Scientist: The target is a TusA family sulfurtransferase from Gammaproteobacteria: MTAPTTVDARGLLCPMPVIRVQDKARGLSSGSRLELLATDAGVHVDVPAWCRVHGHVVKACYEQDGEISMLIELGGALPGNNP

The starting nanobody is: QVQLQESGGGLVQAGGSLRLSCAASGNSVDDLNMGWYRQAPGKERELVASIVRTGRPNYADSVKGRFTISRDNAKNTVYLQMNSLKPEDTAVYYCAASKNPAIYIRNIDDIKYDYWGQGTQVTVSS

Here is the predicted structure of the unmutated complex.
């Protein structure tokens, strides 16, 4: 229903972008969408890995002029899992 | 199968404002890359503004600071707010969409749009 929440991590090196996303995700419910802005190419490895561990999904990733815009959809707690 | 319908065009004096709407059906707008193109008589169609699935907007230099693209997921609609209009903005404005299933795109300008509206005329009088 709402626009994705933006997490601006441009200029930060891994693992800082994924930490920023994780911190923002704590305040959001399952089904929420986040936009990560980053410049460190390590997010292409770190963020999908983080998503797999927590049941989140990378929905899209766009890059222009060295800036990465990555859309993440948060999963919910699985049965038997607590956040 | 995506269908797009533009509205909001018309005649306006220079310095005025218009808001164009593009209502989409057949797909959620938050799962589409959406764009507004314009074509003036005798000129090539040009990208005016786009909003990709992440929500990131992009603007042509000629409209930056005057035009704002946005989307309303509840209404499944994309808007182009056009302020400080100039006679040079006179054109047919087209809404365009790309279904891009979780694709990595290295340059937003390389997005290819597969679905197009019929266009809406914007005329700015001096």
């Amino acid at each position: 229903m709402t626009a994705p929440t933006t997490v601006d991590a441009r200029g930060l090196l891994c693992p800082m972008p994924v930490i920023r996303v994780q911190d923002k995700a704590r305040g959001l419910s399952s089904g929420s969408r986040l936009e990560l802005l980053a410049t460190d190419a390590g997010v292409h490895v770190d963020v999908p890995a983080w998503c797999r561990v927590h049941g989140h999904v990378v929905k899209a990733c766009y890059e222009q002029d060295g800036e990465i815009s990555m859309l993440i959809e948060l999963g919910g707690a699985l049965p038997g899992n607590n956040p | 199968q995506v269908q797009l319908q533009e509205s909001g065009g018309g005649l306006v004096q220079a310095g005025g404002s218009l808001r164009l709407s593009c209502a989409a059906s057949g797909n959620s707008v938050d799962d589409l890359n959406m764009g507004w193109y314009r074509q003036a008589p005798g000129k090539e169609r040009e990208l005016v503004a786009s909003i990709v699935r992440t929500g990131r907007p992009n603007y042509a230099d000629s409209v930056k600071g005057r035009f704002t693209i946005s989307r309303d997921n509840a209404k499944n609609t994309v808007y182009l707010q056009m302020n400080s209009l100039k006679p040079e903005d006179t054109a047919v404005y087209y809404c365009a969409a790309s279904k891009n299933p979780a694709i990595y795109i290295r340059n937003i300008d390389d997005i290819k749009y597969d679905y197009w509206g019929q266009g809406t005329q914007v005329t700015v009088s001096s």

All structures here are computed, and every verdict on binding comes from a predicted interface score rather than a measurement.

With each chain numbered sequentially, what does N100T in the binder's CDR3 do?

Colleague: Asn100 has no assignable contacts, because the starting design has no reliable placement. Predicted binding is about unchanged and the placement stays uncertain, so the start remains our reference.

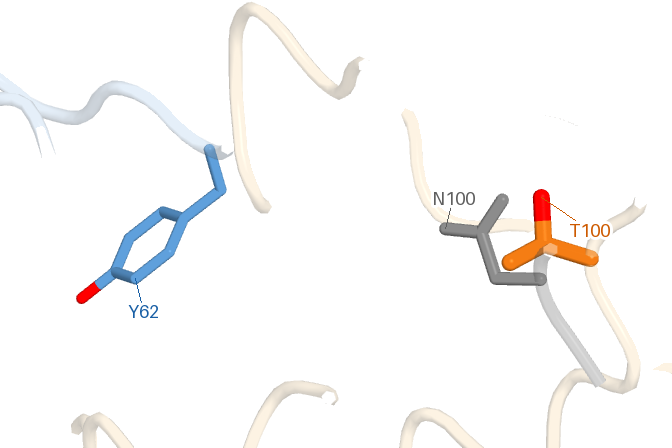
N100T beside target Tyr62, with the old side chain gray, the new one orange and target residues blue. Only one of the repeated predictions is pictured each time, with dashes for its possible hydrogen bonds; a bond that most other predictions lack is treated as absent in the text.

Scientist: What about R53M in CDR2?

Colleague: Arg53 likewise has no defined partner. Predicted binding is much stronger, and this becomes the reference. A pose emerges with Met53's backbone hydrogen-bonded to target Tyr62. An uncharged side chain may fit better near target Lys59 and Leu71.

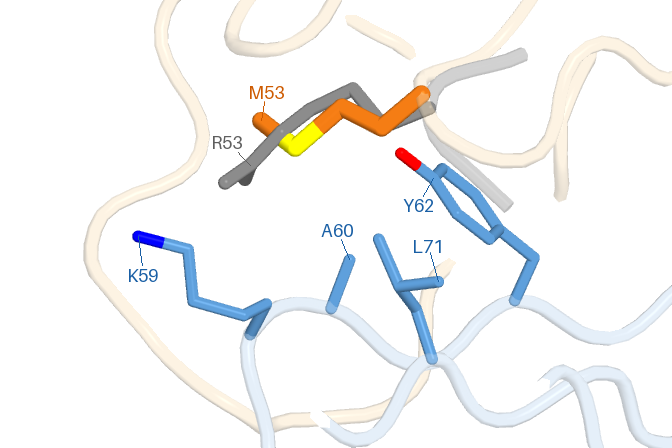
R53M with target Lys59, Ala60, Tyr62 and Leu71.

Scientist: And D30Y in CDR1 with T54N in CDR2?

Colleague: Asp30 touches target Met1 and bonds through its backbone to target Arg33; Thr54 rests against target Glu35 and Leu71. Predicted affinity is lower. Tyr30 keeps that bond and touches target Thr2, while Asn54 moves to target Tyr62 and Ser69. Binder Asn33 and Met53 lose contacts with Tyr62, which may explain the cost.

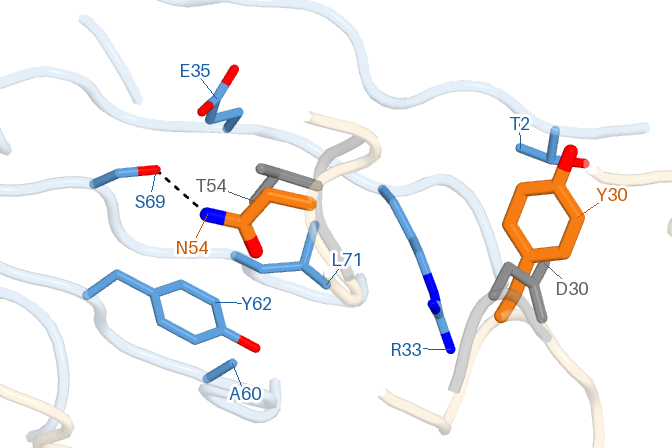
D30Y and T54N with target Thr2, Arg33, Glu35, Tyr62 and Ser69.

Scientist: Suppose M53R comes with N100D?

Colleague: Met53 has its backbone bond, and Asn100 grazes target Lys59 and Ala60. The pair is predicted to weaken binding. Arg53 bonds to target Lys59's backbone, Asp100 finds no steady partner, and Asp30 loses its bond to target Arg33. Arginine again seems less suitable, though Asp100 could contribute.

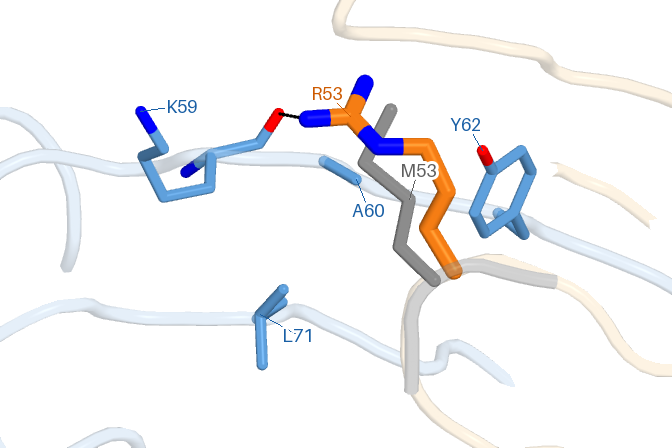
M53R with target Lys59, Ala60, Tyr62 and Leu71.

Scientist: How do I105V and R106K in CDR3 fare?

Colleague: Ile105 lies against target Tyr62, and Arg106 brushes target Glu63. The step is level by the score, so the reference stands. Val105 keeps the packing and pairs its backbone with target Cys61 and Glu63. Both substitutions are conservative, which probably explains the tolerance.

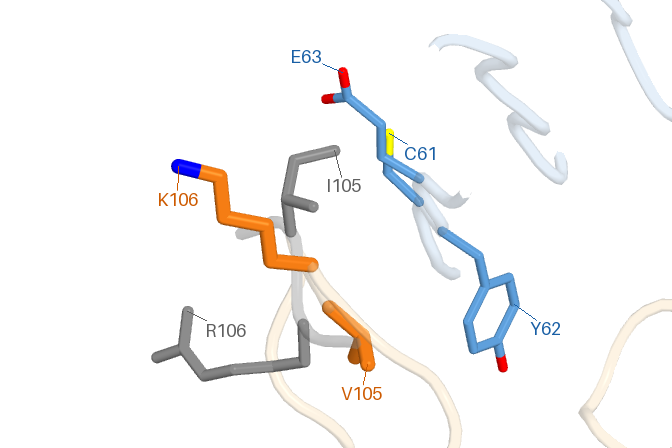
I105V and R106K with target Cys61, Tyr62 and Glu63, the old binder overlaid on the new pose.

Scientist: What about R56H in CDR2 with I108L in CDR3?

Colleague: Arg56 forms a salt bridge with target Glu35, and Ile108 contacts target Tyr62. Predicted binding is far weaker, with no dependable pose. Shorter, mostly neutral histidine would probably lose the bridge, but leucine's different shape may matter too.

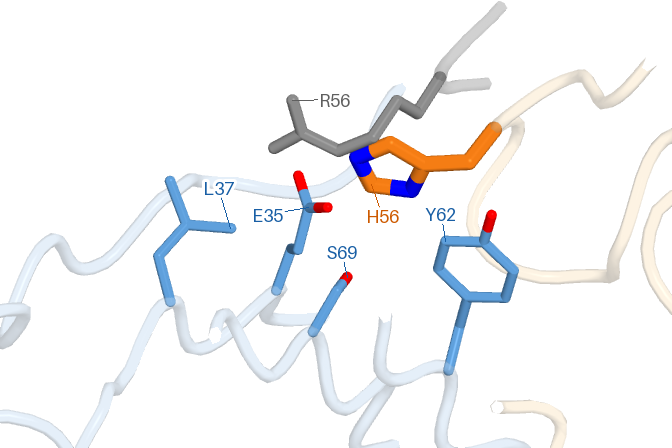
R56H with target Glu35, Leu37, Tyr62 and Ser69.

Scientist: And V52G with T54S, both in CDR2?

Colleague: Val52 touches target Tyr62, and Thr54 target Glu35 and Leu71. The design is inferior by the score, and its placement becomes uncertain. Both substitutions remove carbon that plausibly supports packing, and glycine may also loosen the loop.

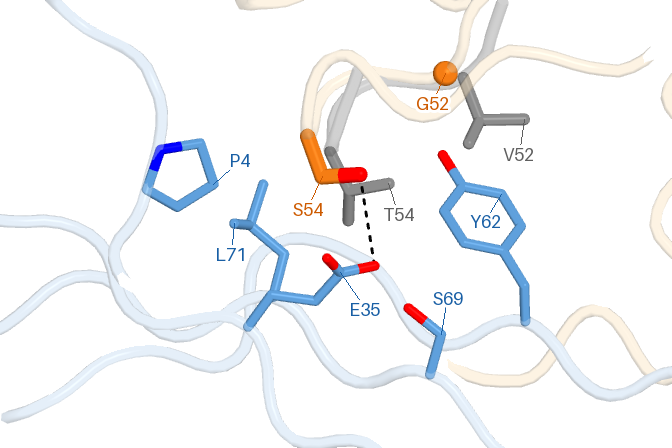
V52G and T54S with target Glu35, Tyr62 and Leu71.

Scientist: What happens with N33D in CDR1 plus V52I?

Colleague: Both old residues touch target Tyr62, and Asn33 hydrogen-bonds to it. Predicted affinity is higher, making this the reference. Those contacts persist, and hydrogen bonds appear from binder Thr54, Asn100 and Arg106 to target Glu35, Tyr62 and Cys61, respectively. A charged acceptor and a larger hydrophobe may together seat the tyrosine better.

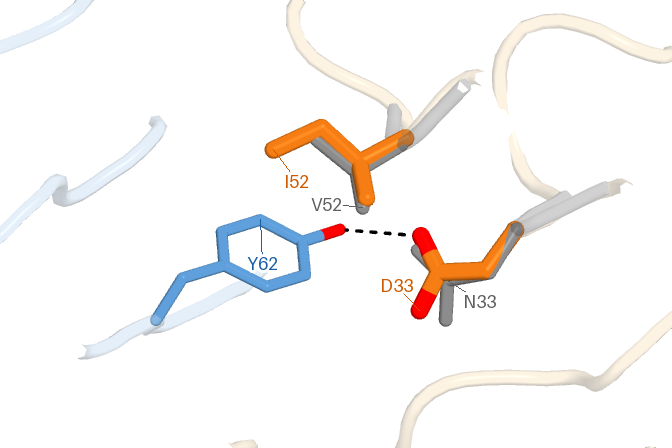
N33D and V52I with target Tyr62.

Scientist: What do N100T and R106K do together?

Colleague: Asn100 bonds to target Tyr62, while Arg106 touches that ring and pairs its backbone with target Cys61 and Glu63. The result is superior by the score, and both substitutions carry forward. Lys106 preserves those contacts, while Thr100 has no steady partner. Binder Met53 gains packing with target Ala60, and binder Ala102 with target Val58, so the benefit may be indirect.

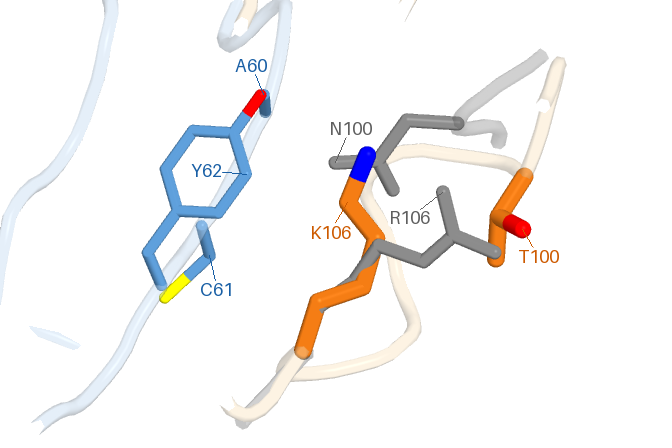
N100T and R106K with target Ala60, Cys61 and Tyr62.

Scientist: And I52S alone?

Colleague: Ile52 sits against target Tyr62. Predicted affinity is far lower. Ser52 still reaches the ring, but binder Met53, Ile105 and Ile108 each lose packing. Hydrophobic bulk here apparently supports the wider interface.

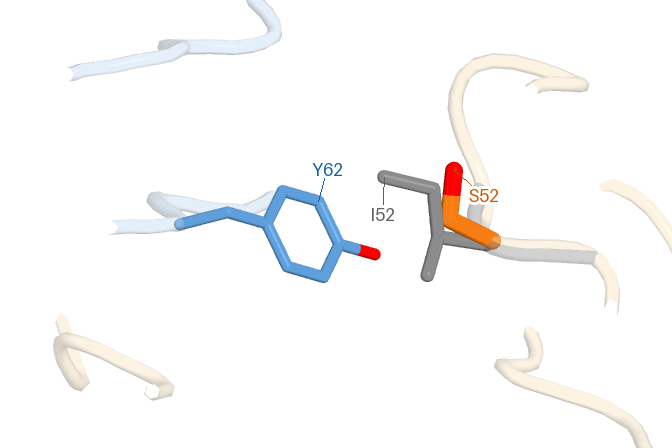
I52S with target Tyr62.

Scientist: How about I108H?

Colleague: Ile108 touches target Tyr62 and Gln64, and its backbone pairs with target Glu63. The substitution is predicted to weaken binding greatly. His108 only skims Gln64, and binder Ala102 and Ile105 lose some contacts. A polar ring probably fits poorly, disturbing CDR3.

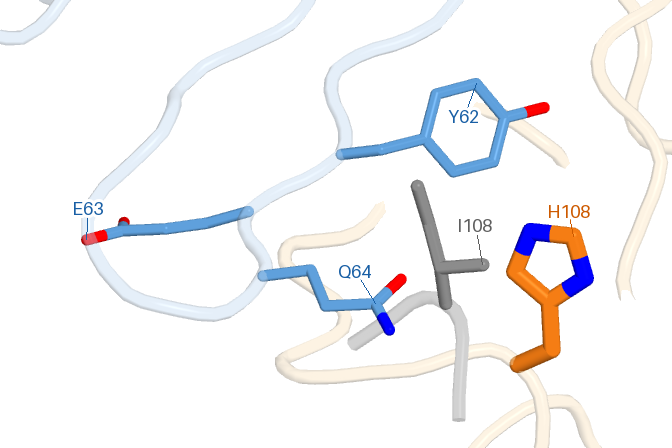
I108H with target Tyr62, Glu63 and Gln64.

Scientist: What of D31Y in CDR1 with I108S?

Colleague: Asp31 forms salt bridges with target Arg33 and Lys59, while Ile108 lies on target Tyr62 and Gln64. Predicted binding is much weaker, and no clear pose remains. Losing the charge, the hydrophobic packing or both could be responsible.

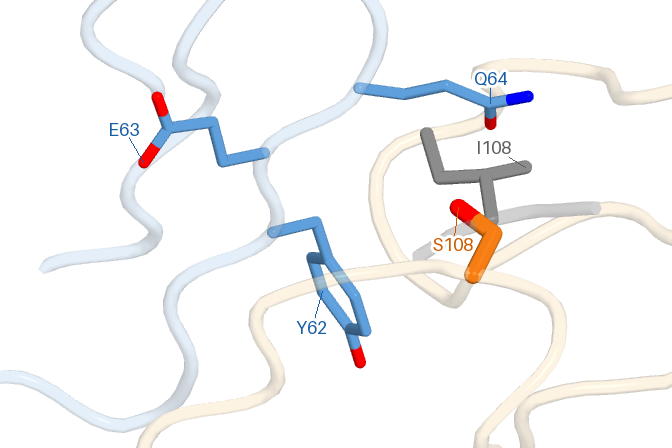
I108S with target Tyr62, Glu63 and Gln64.

Scientist: And K106R with I108P?

Colleague: Both old residues touch target Tyr62 and make backbone bonds to its strand. Predicted affinity is about the same, so the reference stays. Arg106 keeps lysine's contacts. Pro108, lacking an amide hydrogen, loses the bond to target Glu63 but retains the packing, suggesting that nonpolar fit matters more here.

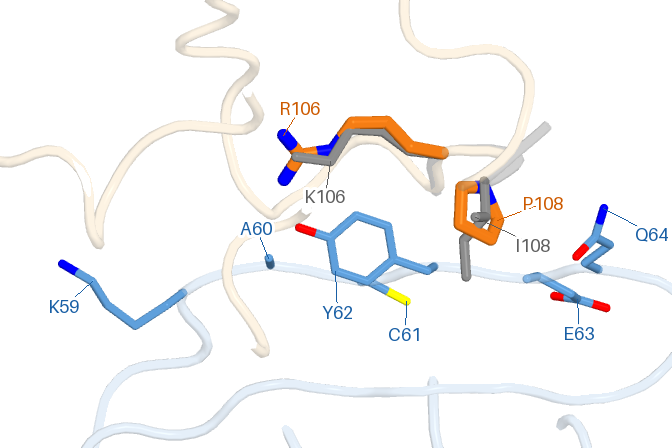
K106R and I108P with target Cys61, Tyr62, Glu63 and Gln64.

Scientist: What does the reversal D33N do?

Colleague: Binder Asp33 touches and hydrogen-bonds to target Tyr62. This step is far inferior by the score. The pose shifts, leaving Asn33 without steady contact. Asparagine makes that bond in an earlier reference, so the carboxylate may simply hold it more securely in this setting.

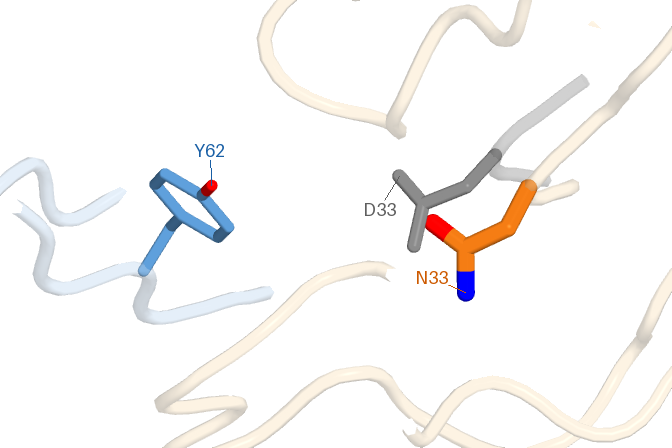
D33N with target Tyr62.

Scientist: And I105Y?

Colleague: Ile105 now nestles among target His44, Cys61 and Glu63. Predicted affinity is much lower. Tyr105 keeps only His44, and binder Ala102 and Asp109 lose packing. The ring is probably too large for this spot.

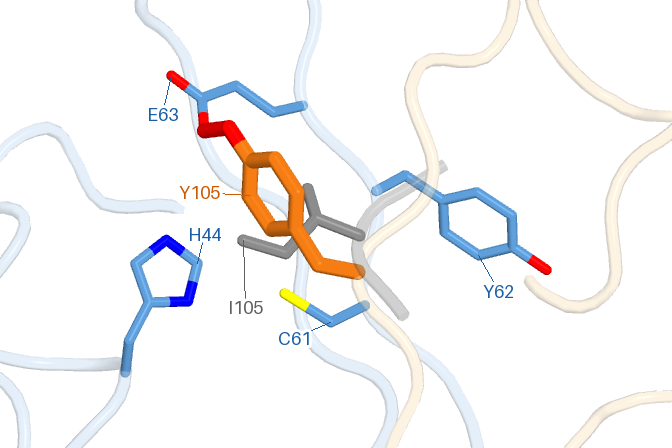
I105Y with target His44, Cys61, Tyr62 and Glu63.

Scientist: How does R56Y fare with I108W?

Colleague: Arg56 bridges to target Glu35, and Ile108 contacts target Tyr62 through Gln64. Predicted binding is far weaker. Tyr56 has no steady partner, and Trp108 hardly reaches Gln64. Lost charge pairing and excess bulk are both plausible causes.

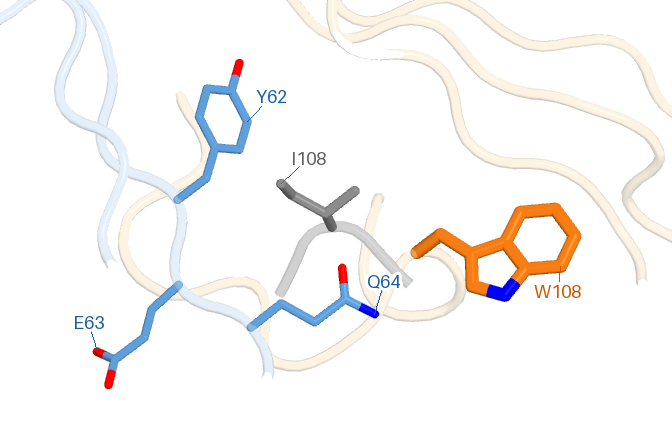
I108W with target Tyr62, Glu63 and Gln64.

Scientist: What about D33P with I108V?

Colleague: Binder Asp33 and Ile108 both contact target Tyr62. The pair is predicted to weaken binding sharply, leaving no trustworthy pose. Proline cannot reproduce aspartate's side-chain hydrogen bond, a likely cost, though valine's share is unknown.

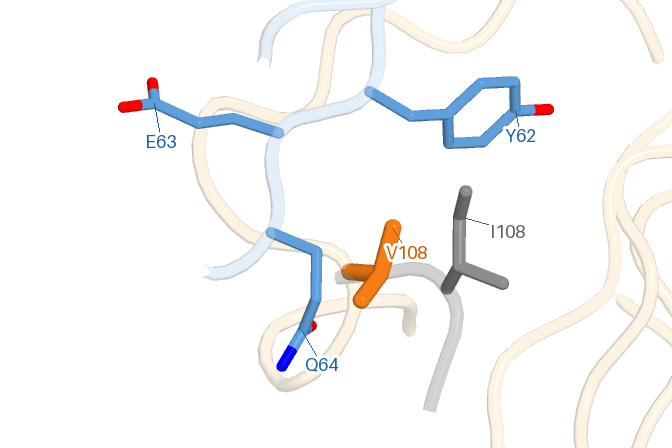
I108V with target Tyr62, Glu63 and Gln64.

Scientist: And M53F with I108N?

Colleague: Met53 rests on target Ala60 and Leu71, and Ile108 on target Tyr62 and Gln64. Predicted affinity is far lower, and the placement is unresolved. Rigid phenylalanine may crowd its site, or polar asparagine may spoil the packing.

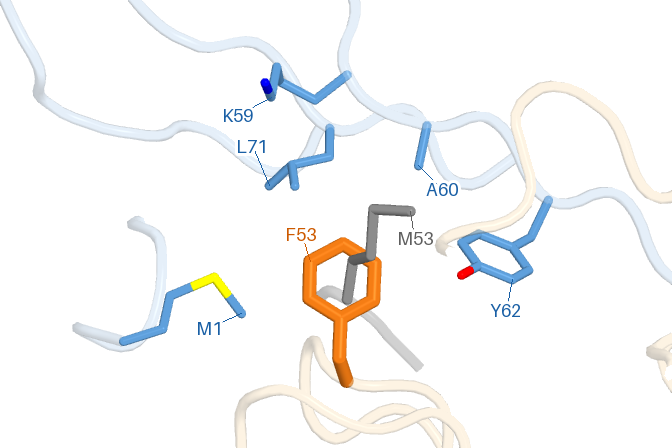
M53F with target Lys59, Ala60, Tyr62 and Leu71.

Scientist: Which design is best overall?

Colleague: The one carrying N33D, V52I, R53M, N100T and R106K: QVQLQESGGGLVQAGGSLRLSCAASGNSVDDLDMGWYRQAPGKERELVASIIMTGRPNYADSVKGRFTISRDNAKNTVYLQMNSLKPEDTAVYYCAASKTPAIYIKNIDDIKYDYWGQGTQVTVSS

Its modelled interface is confident, and its predicted binding is far stronger than the start's.

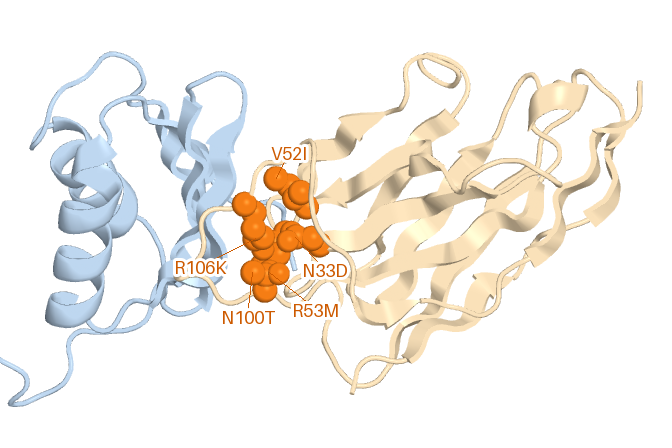
The final complex, with the target pale blue, the binder pale orange and side chains differing from the start as orange spheres.

Scientist: What does this target want from a binder?

Colleague: The predictions favor surrounding target Tyr62 with a hydrogen-bonding aspartate at binder position 33 and compact nonpolar side chains at 52 and 108. Isoleucine suits both, and proline is tolerated at 108 alongside Arg106. They also favor binder Met53 against target Ala60 and Leu71, and binder Ile105 beside target His44. Binder position 106 pairs with the target strand through its backbone, accepting lysine or arginine.

Around that core, binder Asp30 and Asp31 meet target Arg33, Asp31 also meets target Lys59, and binder Thr54 and Arg56 engage target Glu35, although no step isolates their contributions. The predictions disfavor asparagine at 33, serine at 52, arginine at 53, tyrosine at 105 and histidine at 108. Paired substitutions also suggest avoiding other polar or bulky residues at 108, and keeping the charges at 31 and 56.